# A nanobody against a VapC toxin

The target is a VapC family toxin from a type II toxin-antitoxin system of Tetrasphaera. Its site combines a helical surface of aliphatic and charged side chains with adjoining loops.

Target sequence: MIIETSALVSILLDEPESVRLTRAVSTANRRWLSVANYVEASVVLQRRFGTARLADVDRLCTALQISIRSVTPRMGDLAVQAHVRYGQGSGHPAGLNFGDCFAYALAMDSGQPLLFVGRDFARTDVPAAAW

Starting nanobody: QVQLVESGGGLVQAGDSLRLSCAASGRTFDIGTMGWFRQAPGKERERVASILSIIDRTDYADSVKGRFTISRDNAKRTLYLQMNTLKPEDTAVYYCAAKSKGRWAYWGQGTQVTVSS

Here is the predicted structure of the unmutated complex.
Amino acid sequence: MIIETSALVSILLDEPESVRLTRAVSTANRRWLSVANYVEASVVLQRRFGTARLADVDRLCTALQISIRSVTPRMGDLAVQAHVRYGQGSGHPAGLNFGDCFAYALAMDSGQPLLFVGRDFARTDVPAAAW
Amino acid sequence: QVQLVESGGGLVQAGDSLRLSCAASGRTFDIGTMGWFRQAPGKERERVASILSIIDRTDYADSVKGRFTISRDNAKRTLYLQMNTLKPEDTAVYYCAAKSKGRWAYWGQGTQVTVSS
Repeated sequence: MIIETSALVSILLDEPESVRLTRAVSTANRRWLSVANYVEASVVLQRRFGTARLADVDRLCTALQISIRSVTPRMGDLAVQAHVRYGQGSGHPAGLNFGDCFAYALAMDSGQPLLFVGRDFARTDVPAAAW
Repeated sequence: QVQLVESGGGLVQAGDSLRLSCAASGRTFDIGTMGWFRQAPGKERERVASILSIIDRTDYADSVKGRFTISRDNAKRTLYLQMNTLKPEDTAVYYCAAKSKGRWAYWGQGTQVTVSS
């Protein structure tokens, strides 16, 4: 299971989907997060709360046993292809942003389903994790 | 559904300590947000403390920082509020609350705390 920024932020802010997302992650055999999405989630918290909540991403990864994964050159190629096909400005309704492309790349490279909130990834060919 | 039952309120003197308990039933205790609120006569209900259980992230109202401590016991499914160095202005009805779908949706009946001079 690939976790990405929208799922992490939903849990950390206790948004309506938080409990269901947490249970889905807890039952997965593998729990991977791209380092790009780790940075993105940390920046989201930093922008909203300053440095006071930066440790929360690390605490959540520890609590849910989420492994942070490096971005390889192959994943970089997959992320570029994702942006060409599904990216903002491509004409495609998915409208993936920069961070989304790395979550897509990790899911496609590993063959694992992606856990996400919202409609953007649902409009791509990425396998979706149930939640 | 979540049911919340507060206990441990009473009459104490300024400077005393008191521990409130909230027995919780339901499936969100271990991973959701719970909190303590209080309402003094003639005032709006205010948040005193909250905890996001999955990471034990606590937040406190400025008026209670350093004096009050929120904690939980998963095995007993109980939320606690340890109140130290109590002041007359802490006099209120204290409510346990739990979030659901982004809102403070579940409330206990409240427990009275009275702090005399």

Numbering runs sequentially along each chain, without an antibody scheme. All structures and binding outcomes here are computer predictions, not measurements. Each step changes the binder's parent sequence, the best design so far, and is compared with it.

## G32→P and L52→V

Problem: What do G32→P and L52→V do to predicted affinity?

Solution: They lower it sharply, leaving no reliable pose. In the parent, CDR1's G32 grazes target D14, and CDR2's L52 packs against target L12 and D14. Proline may distort the loop, or valine may fall short.

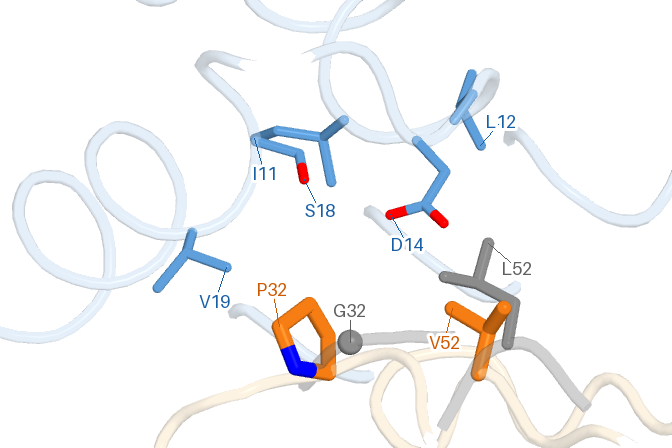
G32→P and L52→V near target L12 and D14, with old side chains gray, new ones orange and target residues blue. Throughout, dashed lines are the polar contacts of just the one model drawn; some don't hold up in repeat predictions, and the text doesn't count them.

## I31→V and I55→V

Problem: Do I31→V and I55→V reduce the predicted hold?

Solution: Yes. CDR1's V31 still meets target V19 and T22, while CDR2's V55 keeps target R59 and L60 but loses D56. Shorter side chains may fill the surface less well, though neither is tested alone.

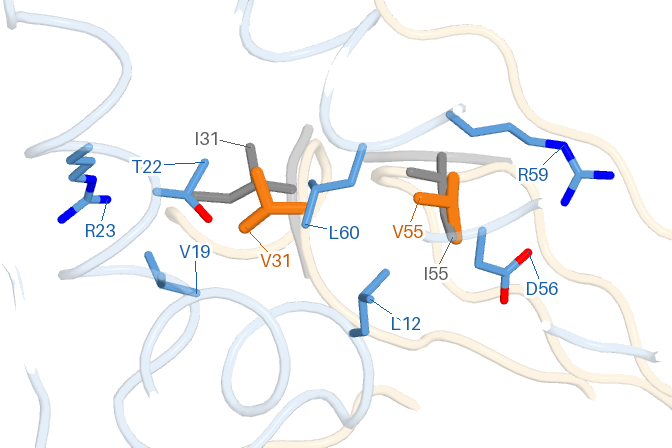
I31→V and I55→V with target V19, T22, D56, R59 and L60.

## G102→Y

Problem: If we swap in G102→Y, does the modelled hold differ?

Solution: Yes, it weakens. This CDR3 glycine skims target D14 and P16, whereas tyrosine rests against P16. Added contact does not explain a loss; perhaps the loop needs glycine's flexibility.

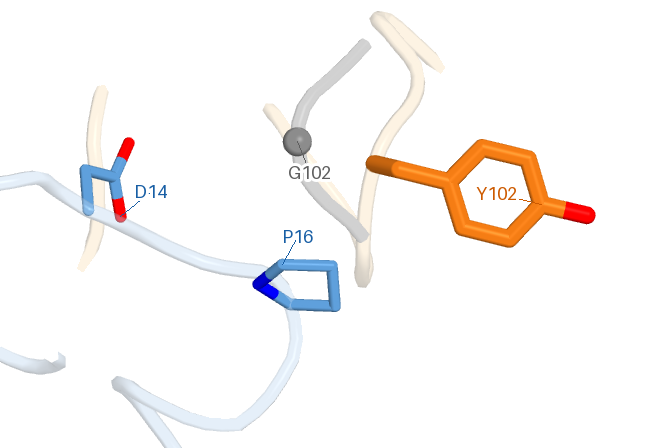
G102→Y beside target D14 and P16.

## R57→K

Problem: How does R57→K affect predicted affinity?

Solution: It falls. CDR2's R57 forms a salt bridge with target D56 and lies against target R53. Lysine loses these contacts yet remains near the positive R53 and R59, suggesting that arginine's reach and flat guanidinium group matter.

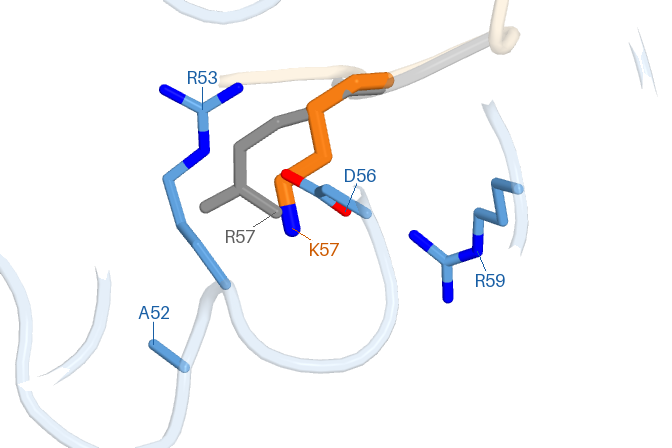
R57→K among target R53, D56 and R59.

## I31→T and R57→M

Problem: Do I31→T and R57→M loosen the predicted grip?

Solution: Yes, greatly, and no dependable pose emerges. Threonine puts a polar group where isoleucine meets target V19 and T22, and methionine cannot form a salt bridge with target D56. Either could be responsible.

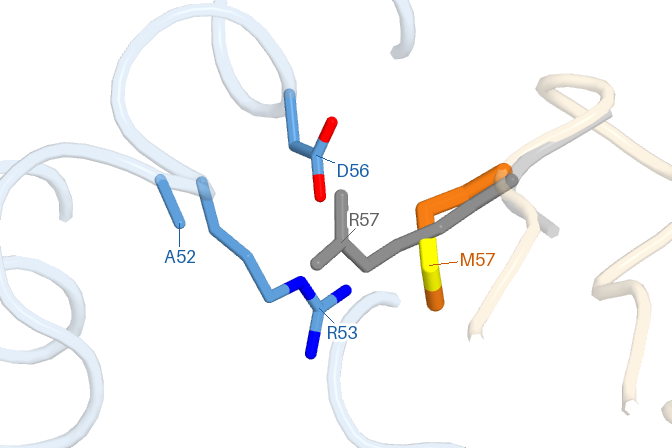
R57→M near target R53 and D56.

## T28→N and K101→T

Problem: With T28→N and K101→T, is predicted binding any different?

Solution: Not really, so the parent stays. CDR1's N28 retains contact with target V19 and adds a hydrogen bond to R23, while binder R57 gains one to the target's A52 backbone. CDR3's T101 largely gives up lysine's packing against target P16. These effects may cancel.

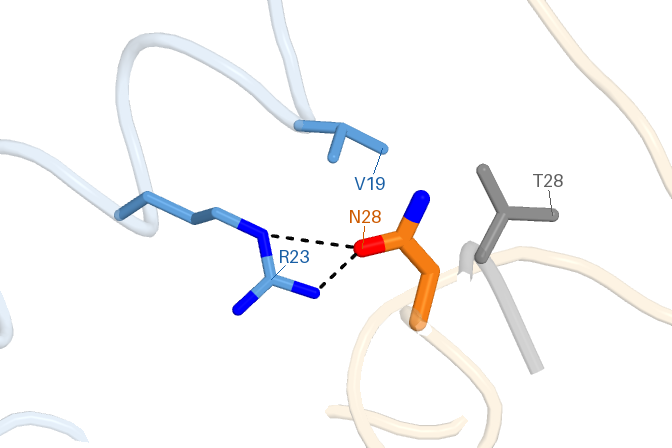
T28→N beside target V19 and R23.

## R103→K

Problem: What does R103→K do to predicted affinity?

Solution: It raises it, and K103 joins the parent sequence. Neither side chain at this CDR3 position touches the target consistently, so direct contacts offer no explanation.

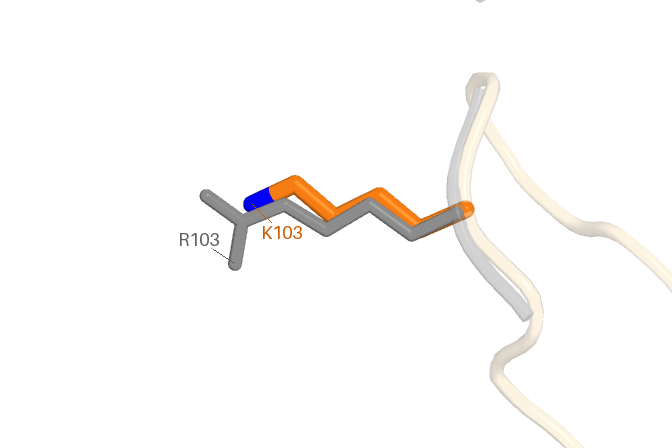
R103→K, with no target residue near enough to draw.

## L52→I and R57→E

Problem: Do L52→I and R57→E weaken the modelled hold?

Solution: Yes, severely, with no trustworthy pose remaining. Glutamate brings negative charge to the position that pairs with target D56, and isoleucine reshapes the side chain resting on target L12 and D14. Repulsion is plausible, but we cannot separate the changes.

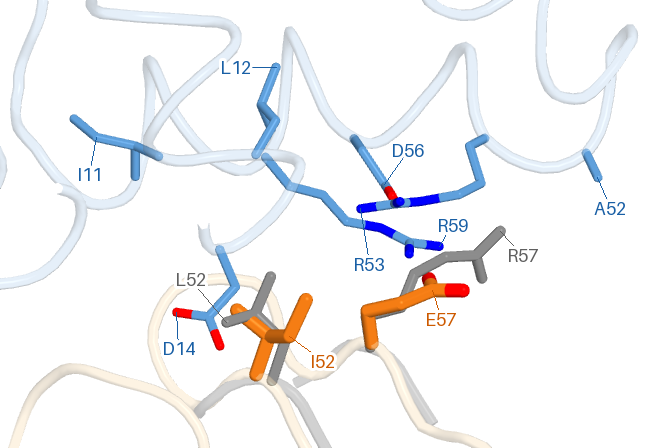
L52→I and R57→E near target L12, D14, R53 and D56.

## T33→I

Problem: If we substitute T33→I, does predicted binding shift?

Solution: Yes, it drops steeply. CDR1's T33 hydrogen-bonds to target D14 through side chain and backbone; isoleucine merely presses against it, probably leaving the carboxylate unsatisfied. Binder T28 also loses target V19, binder L52 loses D14, and binder R27 sits near the like-charged target R23.

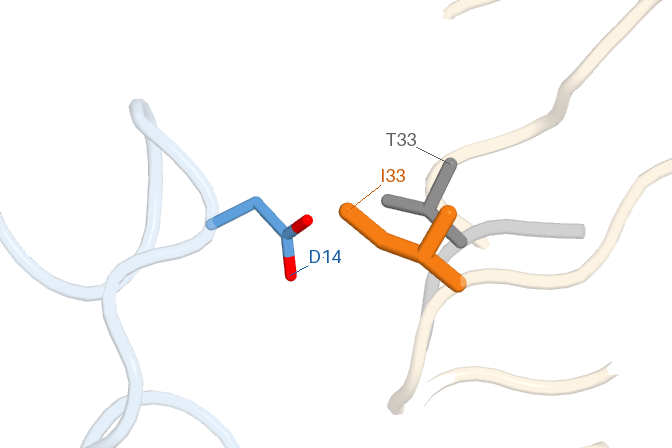
T33→I beside target D14.

## F29→D and D30→E

Problem: Where do F29→D and D30→E take predicted affinity?

Solution: Upward, and both are kept. Neither original CDR1 residue contacts the target steadily. Now D29 forms a salt bridge with target R23, and E30 brushes V19 and R23. The gain comes despite binder T28 and I31 losing their packing on the V19/T22 patch.

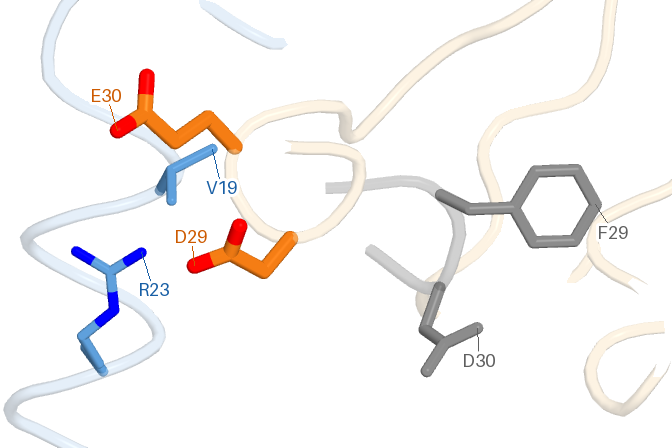
F29→D and D30→E near target V19 and R23, with the old binder laid onto the new pose.

## T33→S and K101→E

Problem: Do T33→S and K101→E diminish the predicted hold?

Solution: No, it becomes firmer, and both carry forward. Serine preserves threonine's hydrogen bonding to target D14, while E101 only grazes target P16, where lysine packs. Binder R57 gains a hydrogen bond to the target's L12 backbone. Which change helps is unresolved.

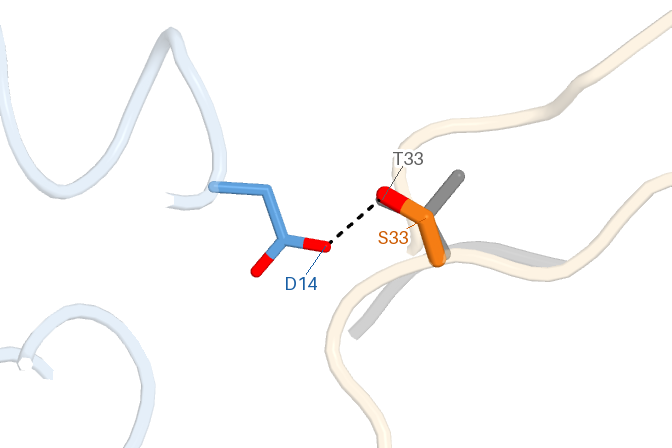
T33→S beside target D14.

## S53→V and K99→R

Problem: With S53→V and K99→R, does the modelled grip change?

Solution: Yes, it tightens, and both enter the parent. CDR2 position 53 has no lasting target contact either way. In CDR3, K99 scarcely reaches target L13 and D14, but R99 packs against D14, forms a salt bridge with it and hydrogen-bonds to its backbone. Arginine is the likelier contributor, though it is not isolated.

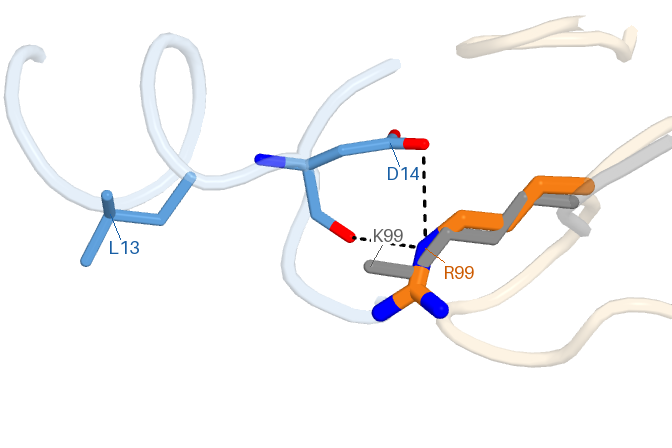
K99→R beside target L13 and D14.

## R57→G and R99→L

Problem: What becomes of predicted affinity with R57→G and R99→L?

Solution: It declines. Glycine gives up arginine's contacts with target L12, R53 and D56, and leucine keeps only packing against target D14. Binder D59 also loses its salt bridge to target R53. New contact between binder I54 and target A63 apparently cannot compensate.

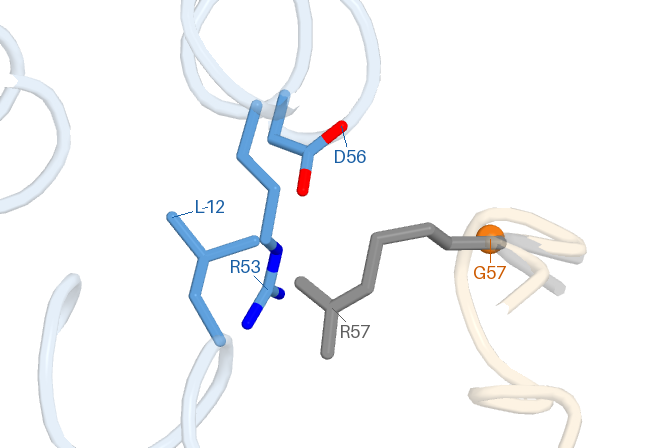
R57→G near target L12, R53 and D56.

## D29→S

Problem: Does D29→S reduce the predicted hold?

Solution: No, it is about the same, and D29 stays. Serine loses the salt bridge to target R23 and only skims V19 and R23, so that bridge seems to contribute little.

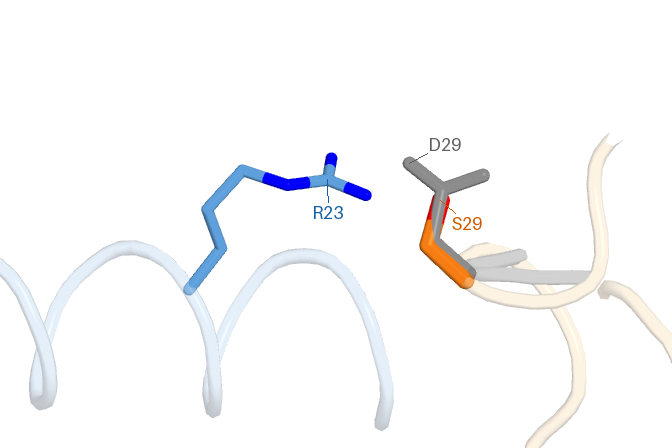
D29→S beside target R23.

## R27→K and S33→E

Problem: If we introduce R27→K and S33→E, does predicted binding move?

Solution: Yes, it weakens. CDR1 position 27 makes no stable contact before or after. E33, the likelier cause, replaces hydrogen bonding to target D14 with a nearby like charge. Binder R99 stops packing against D14, binder D59 loses its bridge to target R53, and binder R57 trades the target's L12 backbone for that of A52.

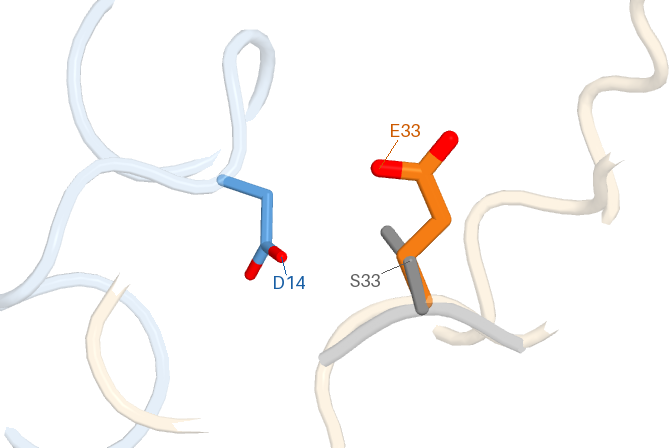
S33→E beside target D14.

## D29→Q

Problem: How does D29→Q affect predicted affinity?

Solution: It barely changes, so the parent stands. Glutamine, like serine, drops the salt bridge and only brushes target V19 and R23. The earlier gain from F29→D and D30→E may therefore owe more to removing phenylalanine or introducing E30.

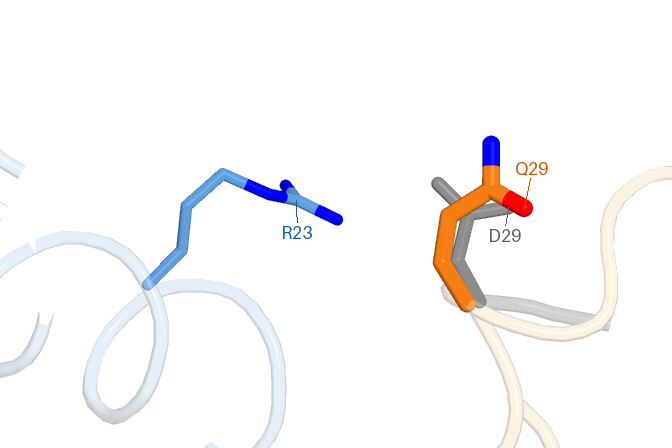
D29→Q beside target R23.

## The resulting design

The best design carries F29→D, D30→E, T33→S, S53→V, K99→R, K101→E and R103→K. It is predicted to bind far better than the start, with a confidently modelled interface.

Final nanobody: QVQLVESGGGLVQAGDSLRLSCAASGRTDEIGSMGWFRQAPGKERERVASILVIIDRTDYADSVKGRFTISRDNAKRTLYLQMNTLKPEDTAVYYCAARSEGKWAYWGQGTQVTVSS

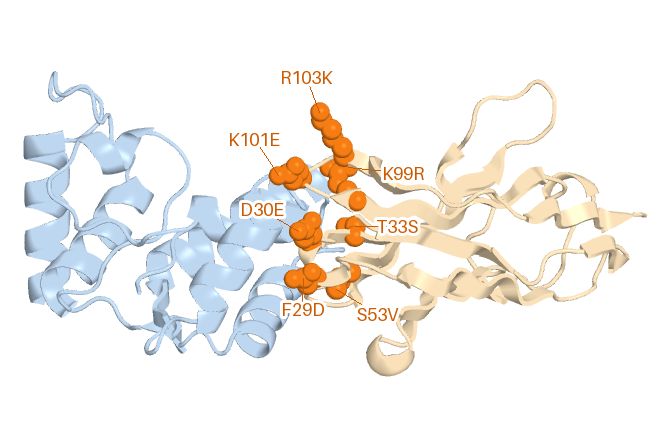
The final complex, with the target pale blue, the binder pale orange and side chains differing from the start as orange spheres.

## What this target wants

The predictions favor polar partners around target D14: a small hydroxyl side chain at binder position 33 and, probably, arginine at 99. They also favor arginine at binder 57, pairing with target D56, while binder D59 pairs with target R53.

Aliphatic CDR2 residues supply packing: L52 against target L12 and D14, I54 against L60 and L64, and I55 against D56, R59 and L60. Binder position 29 accepts aspartate, serine or glutamine about equally.

The models argue against isoleucine at binder 33, tyrosine at 102 and replacing R57, even with lysine. Paired changes also suggest avoiding glutamate at 33, proline at 32, and valine or isoleucine in place of L52, as well as shortening I55.